Sequence changes in a nanobody designed against ribonuclease H

The target is ribonuclease H from Pseudomonadota: MTTEDRVEIYTDGACKGNPGPGGWGALMRYKGKEKELFGGERGTTNNRMEIMAVIRALAALNRPCKVVVYTDSQYVQKGISEWIHGWKARGWKTAAKEPVKNADLWQQLDAERNRHLDVEWRWVKGHAGHEFNERADQLANKGVESV

The starting binder is a nanobody, numbered sequentially along its chain: EVQLVESGGGVVQPGGSLRLSCAASGFTFSVYDMYWYRQAAGIERELIASITLGGETGYVDSVKGRFTISRDNSENTMYLQMNSLRAEDTGLYYCAREPGIDIDPSGNLVEGDPYWGQGTLVTVSS

The two are predicted to dock like this:
């Protein structure tokens, strides 16, 4: 698949505990040029940081872009590809009428993906041996250390 | 077009309170960290409070315990509640949004400029 006209975004989240200090990391690449993003948050979870990494990277782009996001998070994958349609139809409630976990972040991610021209999603199986996702993991750990 | 409009400034006596508002438009407010700065006459603009997209707050020591930053993402508005005002709090108060990343004509990923409002004047006079 070609990505030559897309901004490539590689994301990862990290957290010590559940809840605990967490961090998010993103590596942004466009036509061989790079930008590294990271940040930390106290009292959070790994799943929240995995969503946060994507939100922060998409929001960082000032203009709408064509984007491809690489993540090893099955939580993000299933949220975006499977669950979000039902959540929106039910007013951000589950089928059991309970509030959707992390709905605040999911709503933010939905708003940001819709702002961009096109967001393509690619799943990686862990980040070992995957150069750019390993860098995103390192950035997420820097985020943990910054809190 | 990103716009930030501060309001709520005025003249108040020492010990008084004011509530500043920052109305945001032209961007998805809920996904950005937001900041309050102030500038007294003859002094550099200084950061005084911050709030992340997740609601985590920070303050400089000189306002901690007296000022409270908050945000309402459904109204695209950030607030600064200022209590126990002192003469040294007099100044022009600005809201700001964190800069983003631009793609320049050569394809480089570059940090853009910060976005500022025009400010709202707070005068604390005895």
């Amino acid at each position: 698949m070609t990505t030559e006209d897309r901004v490539e975004i590689y994301t990862d989240g990290a957290c010590k505990g559940n809840p605990g200090p967490g961090g998010w990391g993103a590596l942004m690449r466009y036509k061989g040029k790079e930008k590294e993003l990271f940040g930390g948050e106290r009292g959070t979870t790994n799943n929240r940081m995995e969503i946060m990494a994507v939100i922060r990277a998409l929001a960082a782009l000032n203009r709408p872009c064509k984007v491809v996001v690489y993540t090893d998070s099955q939580y993000v994958q299933k949220g975006i590809s499977e669950w979000i349609h039902g959540w929106k139809a039910r007013g951000w409630k589950t089928a059991a009428k309970e509030p959707v976990k992390n709905a605040d972040l999911w709503q933010q991610l939905d708003a940001e993906r819709n702002r961009h021209l096109d967001v393509e999603w690619r799943w990686v199986k862990g980040h070992a041996g995957h150069e750019f996702n390993e860098r995103a993991d390192q950035l997420a750990n820097k985020g943990v250390e910054s809190v | 077009e990103v716009q930030l409009v501060e309001s709520g400034g005025g003249v108040v006596q020492p010990g008084g309170s004011l509530r500043l508002s920052c109305a945001a438009s032209g961007f998805t407010f809920s996904v950005y960290d937001m900041y309050w700065y102030r500038q007294a006459a003859g002094i550099e603009r200084e950061l005084i409070a911050s709030i992340t997209l997740g609601g985590e707050t920070g303050y400089v020591d000189s306002v901690k315990g007296r000022f409270t930053i908050s945000r309402d993402n459904s109204e695209n508005t950030m607030y600064l509640q200022m209590n126990s005002l002192r003469a040294e709090d007099t100044g022009l108060y600005y809201c700001a949004r964190e800069p983003g990343i631009d793609i320049d004509p050569s394809g480089n990923l570059v940090e853009g400029d910060p976005y500022w409002g025009q400010g709202t004047l707070v005068t604390v006079s005895s």

All structures and effects on binding described here are computational predictions, not laboratory measurements.

1. The first mutant combines V31T and E56R, with the starting design as the baseline. Binder V31, in CDR1, rests against target helix residues I55, A59, Q108 and E112, while E56, in CDR2, grazes target E41 and R42. The pair is predicted to weaken binding and is dropped. T31 leaves target A59 and hydrogen bonds to target E112, but binder T28 loses its own bond to that glutamate, and the new arginine finds no stable partner. The two threonines may interfere with each other.

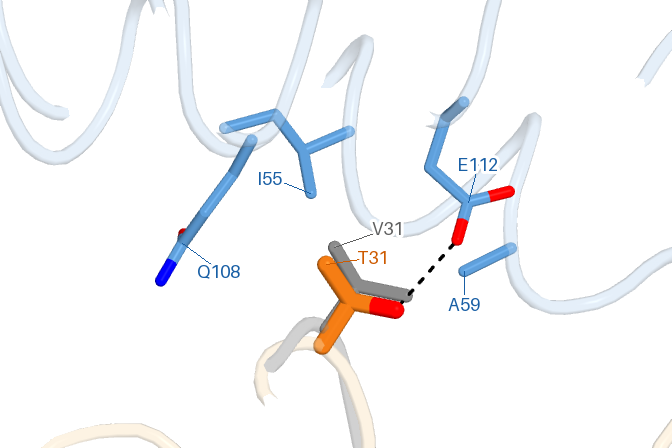
V31T is shown with the old side chain in gray, the new one in orange, and target I55, A59, Q108 and E112 in blue. In every panel, a dashed line is a polar contact in that particular model; only those that persist from model to model count as bonds in the text.

2. V31T now comes alone, replacing the same valine between the target helices. This mutant also underperforms in silico, so the baseline stands. T31 touches only target I55 and Q108, and binder T28 again loses its hydrogen bond to target E112. In this setting, threonine appears to give up contacts without supplying replacements.

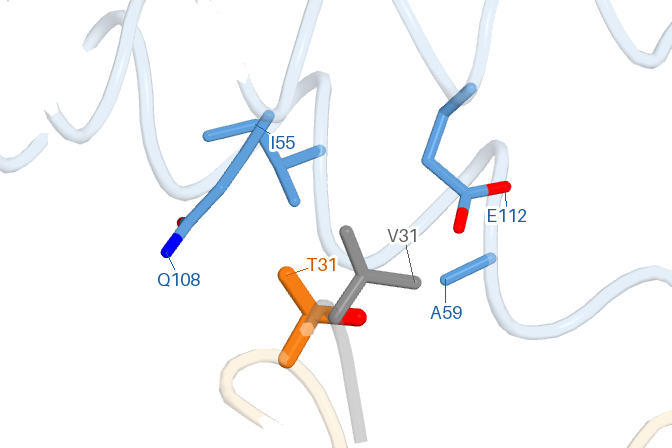
V31T is shown among target I55, A59, Q108 and E112.

3. T28I and G54T are made together. Binder T28 hydrogen bonds to target E112, and G54, in CDR2, has no lasting contact. The mutant is predicted to bind more tightly and becomes the baseline. I28 lies against target A111, E112 and R115, T54 meets target E41, and binder E56 gains a hydrogen bond to the backbone of target R42. Isoleucine plausibly suits the alanine and the hydrocarbon stems of the two charged residues, although the gain cannot be assigned to either change alone.

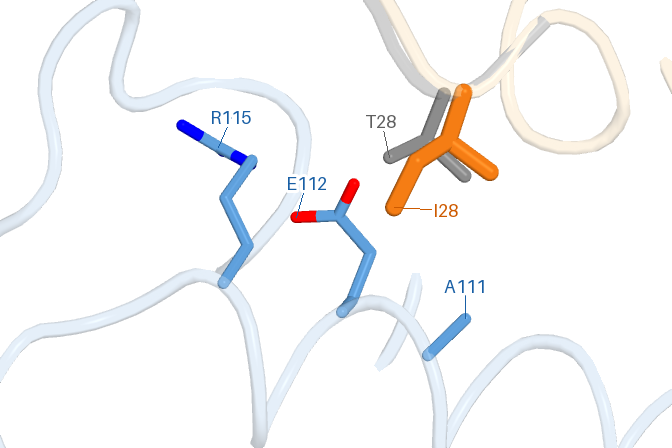
T28I is shown beside target A111, E112 and R115.

4. S106D puts an acid in CDR3, where the serine only brushes target K33. Predicted binding is essentially unchanged, and the serine stays. The aspartate remains just as peripheral, and binder E56 loses its bond to target R42. A nearby opposite charge does not guarantee a salt bridge.

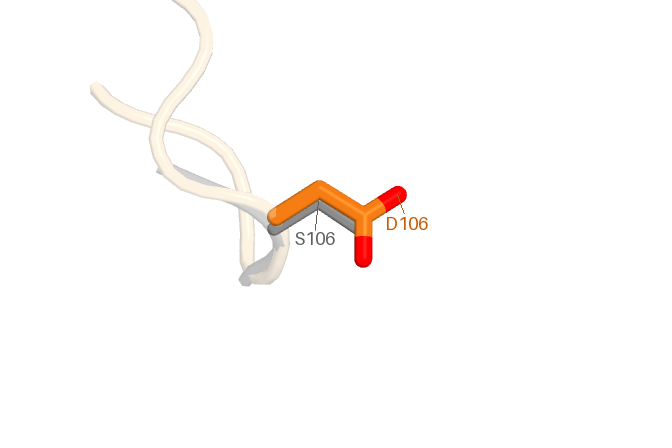
S106D is shown with no target residue near enough to draw.

5. I28D replaces the binder isoleucine lying against target A111, E112 and R115. The predicted effect is negative, and I28 is retained. Aspartate loses that packing and brings its negative charge close to target E112, so lost nonpolar contact and repulsion probably both contribute.

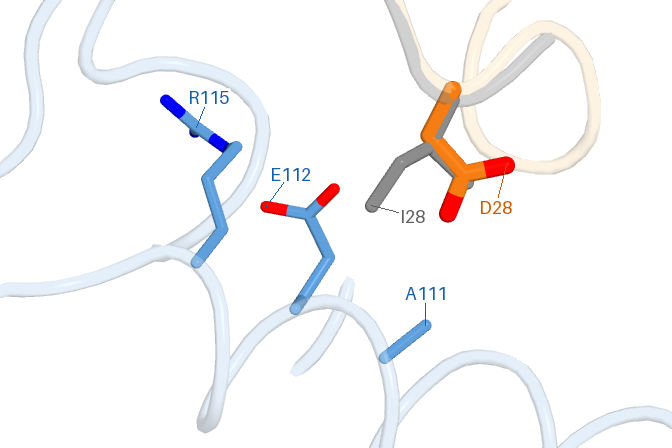
I28D is shown beside target A111, E112 and R115.

6. This mutant pairs E56R with G100N. Binder E56 touches target E41 and bonds to the backbone of target R42, while G100, in CDR3, skims target A60 and N62. The pair is predicted to weaken binding greatly and is discarded. No reliable bound arrangement emerges, so there are no new contacts to interpret. Replacing a small, flexible glycine might crowd or distort CDR3, but the two changes cannot be separated.

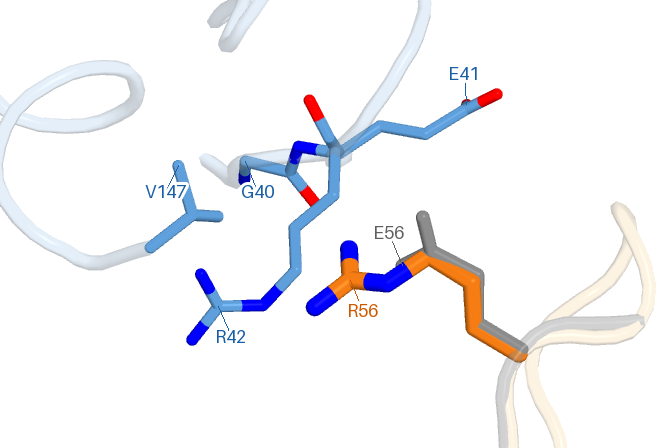
E56R is laid onto the earlier design's pose, near target E41 and R42.

7. I101F enlarges a CDR3 residue that nestles among target M28, K35, L37 and A60 and forms backbone-to-backbone hydrogen bonds with target A60 and N62. The mutant is predicted to bind more weakly, so isoleucine remains. Phenylalanine keeps these contacts and adds a hydrogen bond to target N62. However, binder L109 loses contact with target R29 and E34, and binder E56 loses its bond to target R42. The ring may fit only by displacing its neighbors.

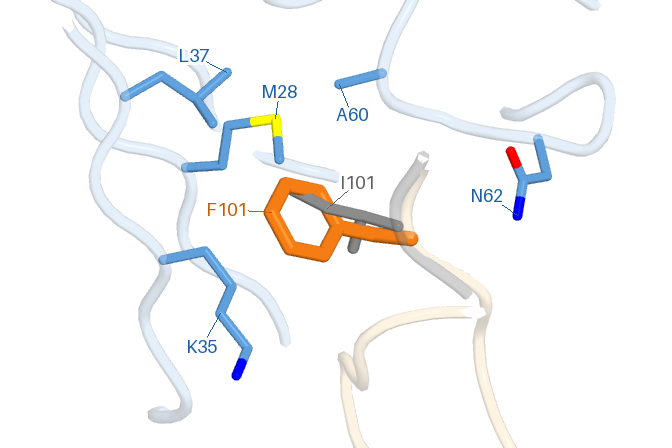
I101F is shown among target M28, K35, L37, A60 and N62.

8. S106E places a longer acid at the binder serine that brushes target K33. The predicted effect is neutral, and the baseline is kept. E106 makes a backbone hydrogen bond with target K33, while the bond from binder E56 to target R42 disappears. The gain and loss may cancel, or both may matter little.

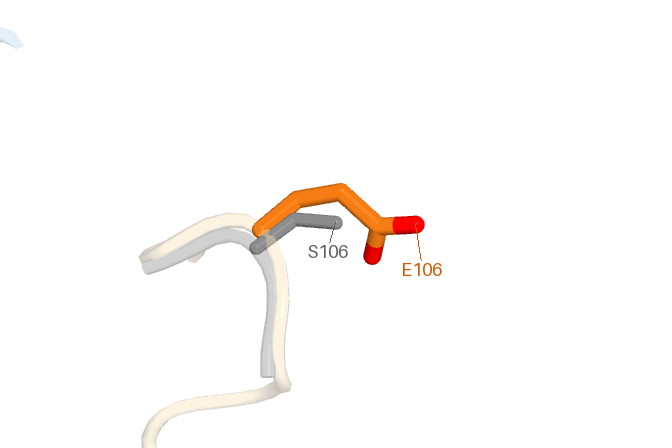
S106E is shown with no target residue within drawing range.

9. V31T is made on the baseline carrying I28 and T54, where the valine still touches target I55, A59, Q108 and E112. This time the change is predicted to strengthen binding, and it is carried forward. T31 gives up target A59, keeps the other three contacts and hydrogen bonds to target E112, while binder E56 loses its bond to target R42. The likely difference from mutants 1 and 2 is that binder position 28 no longer has a hydrogen bond to lose, making the new bond to target E112 a net gain.

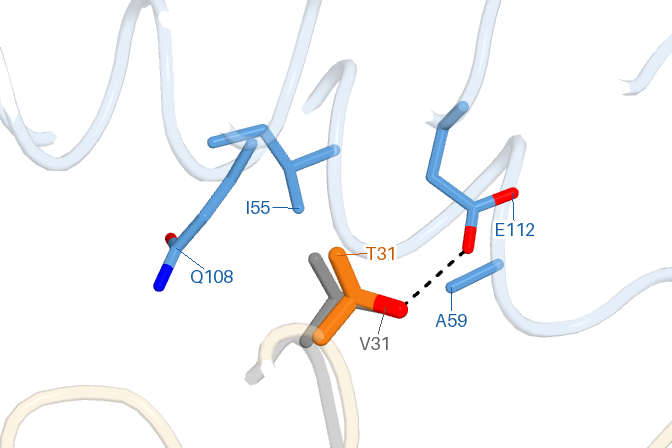
V31T is shown with target I55, A59, Q108 and E112.

10. T31V is combined with T52V in CDR2. Binder T31 touches target I55, Q108 and E112 and bonds to the last, whereas binder T52 has no consistent partner. The mutant is predicted to bind worse, and both threonines stay. V31 regains target A59 but lacks the hydrogen bond, and V52 scarcely reaches target R56. Undoing the previous gain could explain the result, leaving the effect of T52V unknown.

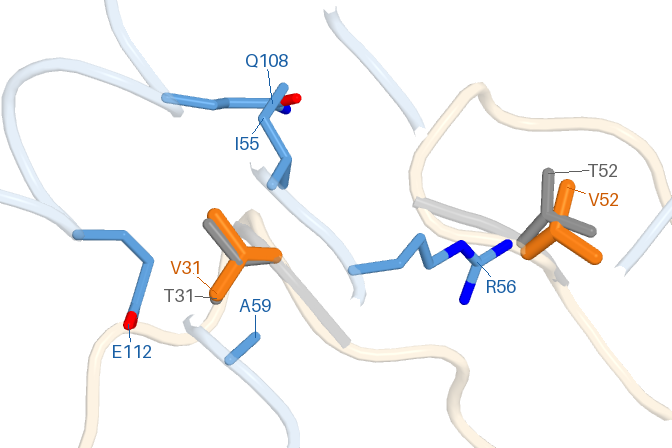
T31V and T52V are shown with target I55, R56, A59, Q108 and E112.

11. E98Y replaces a CDR3 glutamate that forms a salt bridge with target R56. The mutant performs about as well as the baseline in silico and is not adopted. Tyrosine makes no persistent contact. The bridge seems dispensable, perhaps because binder D33 also pairs with that arginine.

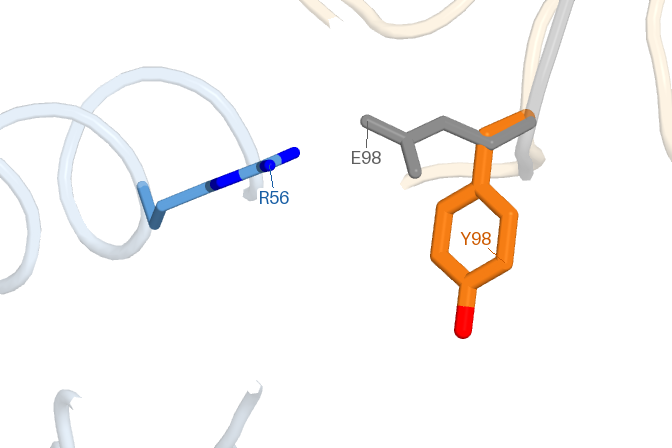
E98Y is shown near target R56.

12. E56K and N108G come together. Binder E56 lies against the similarly charged target E41, and binder N108 hydrogen bonds to target K33. Predicted binding hardly moves, so neither change is kept. K56 still touches target E41 without the charge conflict, but G108 only grazes target Y30 and K33, and binder I101 loses target L37. Relief of repulsion may offset the lost contacts.

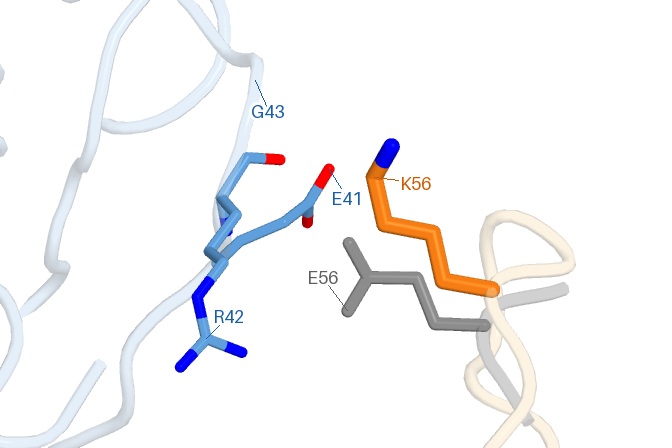
E56K is shown near target E41, R42 and G43.

13. I28R puts a positive charge where the binder isoleucine covers target A111, E112 and R115. The mutant is predicted to bind much more weakly and is set aside. Arginine keeps target A111 and forms a salt bridge with target E112, yet it loses the rest of that packing, and binder T31 separates from target I55. Together with I28D, this suggests that a snug nonpolar fit matters more here than either charge.

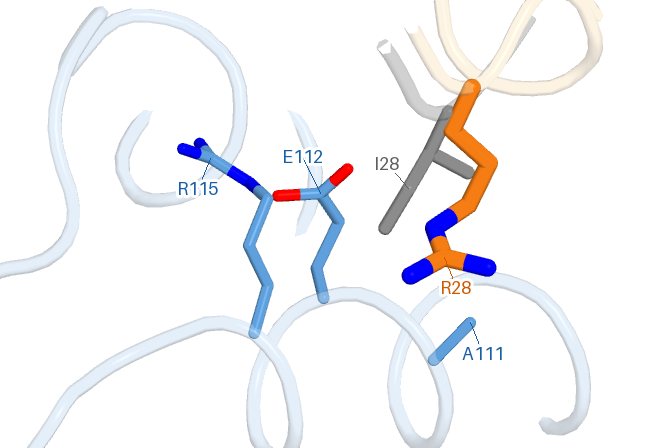
I28R is shown beside target A111, E112 and R115.

14. T31R replaces the binder threonine that sits against target I55, Q108 and E112 and bonds to E112. The predicted effect is strongly negative, and T31 stays. Arginine forms a salt bridge with target E112 but leaves target I55 and Q108 and presses against the positive target R115. Binder I28 also loses all three of its contacts. The long side chain probably cannot fit the threonine's site and unseats this part of CDR1.

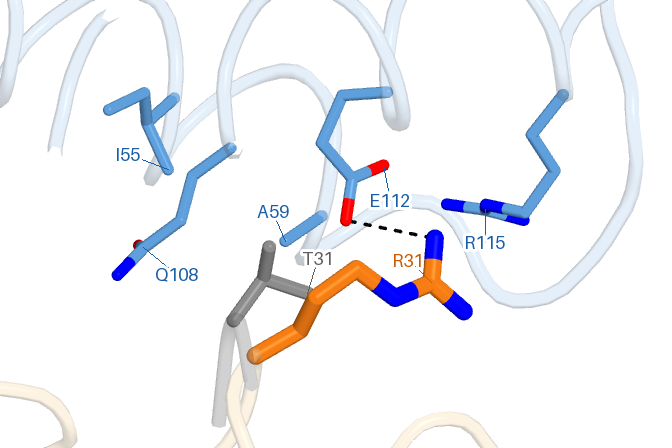
T31R is shown with target I55, A59, Q108, E112 and R115.

15. T54V is paired with I101Q. Binder T54 now only skims target E41, R48, M52 and L105, whereas I101 fits against target M28, K35, L37 and A60. The mutant underperforms by a wide margin in silico and is dropped. V54 stays marginal. Q101 keeps its backbone bonds but loses packing against target L37 and A60, binder N108 loses its bond to target K33, and binder L109 leaves target E34 and K35. A polar amide in a largely nonpolar site is the likelier cause, though it is not tested alone.

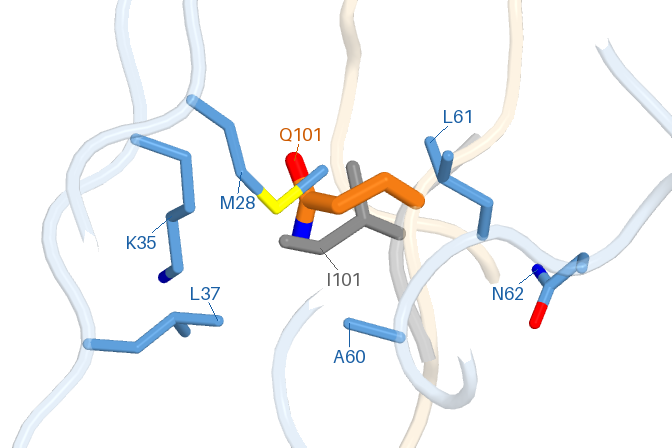
I101Q is shown among target M28, K35, L37, A60 and N62.

16. Y115F removes the hydroxyl from a CDR3 tyrosine in slight contact with target N62. The mutant is predicted to bind about equally well, leaving the baseline in place. Phenylalanine makes the same glancing contact, which suggests that the hydroxyl contributes little.

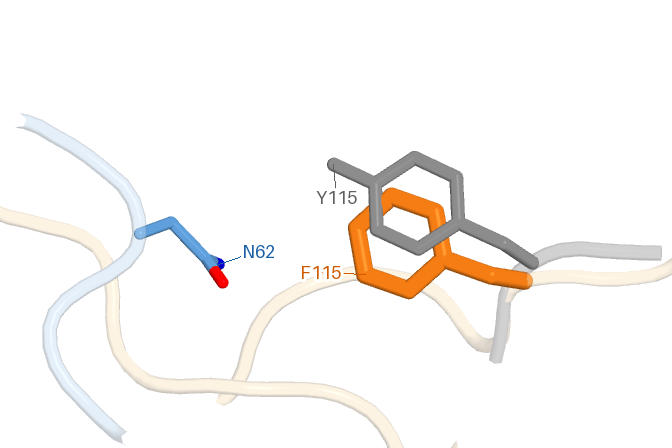
Y115F is shown near target N62.

17. Y32H alters a CDR1 tyrosine that leans on target A59 and hydrogen bonds to its backbone. The mutant outperforms the baseline in silico and replaces it. Histidine keeps the packing but not the hydrogen bond, and binder E98 loses its salt bridge with target R56. A smaller ring may fit more easily, but the contacts do not explain the gain.

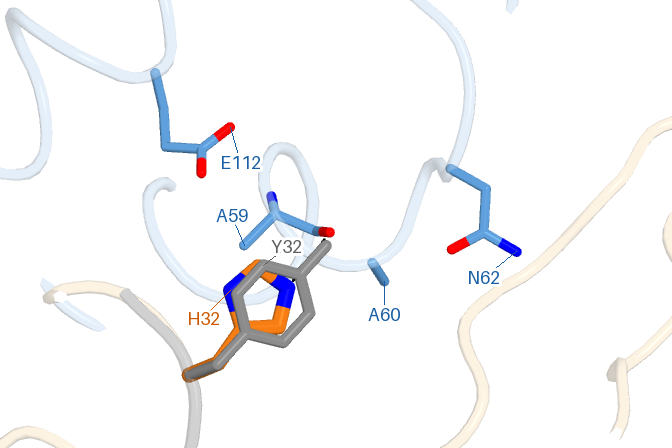
Y32H is shown with target A59, A60, N62 and E112.

18. H32L exchanges the binder histidine resting on target A59 for an aliphatic residue. The predicted effect is negligible, and histidine is retained. Leucine also touches target A59, and the bridge between binder E98 and target R56 returns. The position apparently does not require a ring.

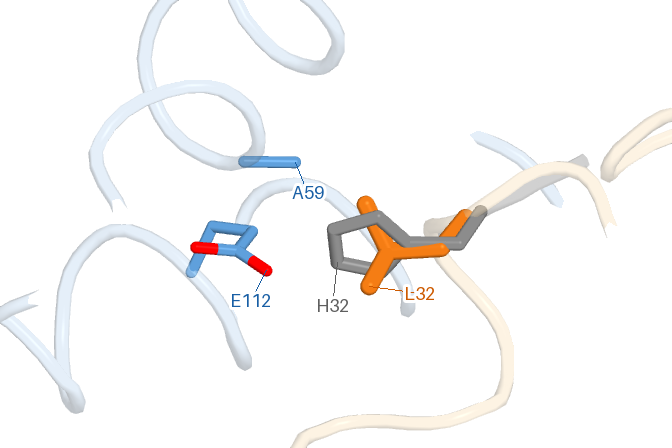
H32L is shown with target A59 and E112.

The best design overall is mutant 17, which carries T28I, V31T, Y32H and G54T and is predicted to bind far better than the starting nanobody, with a confidently modelled interface. Its sequence is: EVQLVESGGGVVQPGGSLRLSCAASGFIFSTHDMYWYRQAAGIERELIASITLTGETGYVDSVKGRFTISRDNSENTMYLQMNSLRAEDTGLYYCAREPGIDIDPSGNLVEGDPYWGQGTLVTVSS

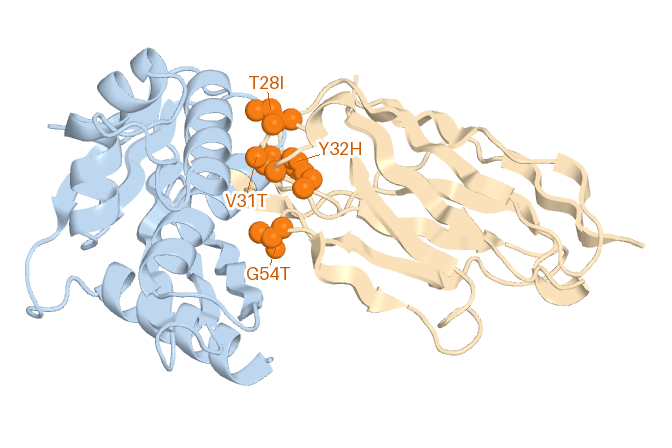
The whole final complex is shown with the target in pale blue, the binder in pale orange, and the side chains that differ from the start as orange spheres.

Against the target helices, the predictions favor compact, closely fitting side chains in CDR1. Binder position 28 does best with nonpolar isoleucine against target A111, E112 and R115. Position 31 favors a threonine that touches target I55 and bonds to target E112, a benefit seen only with I28 and T54 present. At position 32, histidine or leucine suffices against target A59.

In CDR3, the predictions favor isoleucine at 101 against target M28, K35, L37 and A60, with binder L109 seated on the neighboring target strands. The modelled interface also rests on binder D33 and L53 at target R56, binder R97 and D102 at target N62, and binder I103 at target Y30, although these, like L109, are never varied. The changes tried at binder positions 98, 106 and 115 make little predicted difference.

The predictions argue against either charge at binder position 28, arginine at 31, and a bulky ring or, less certainly, a polar side chain at 101. On this surface, a new salt bridge is not expected to repay the loss of close packing.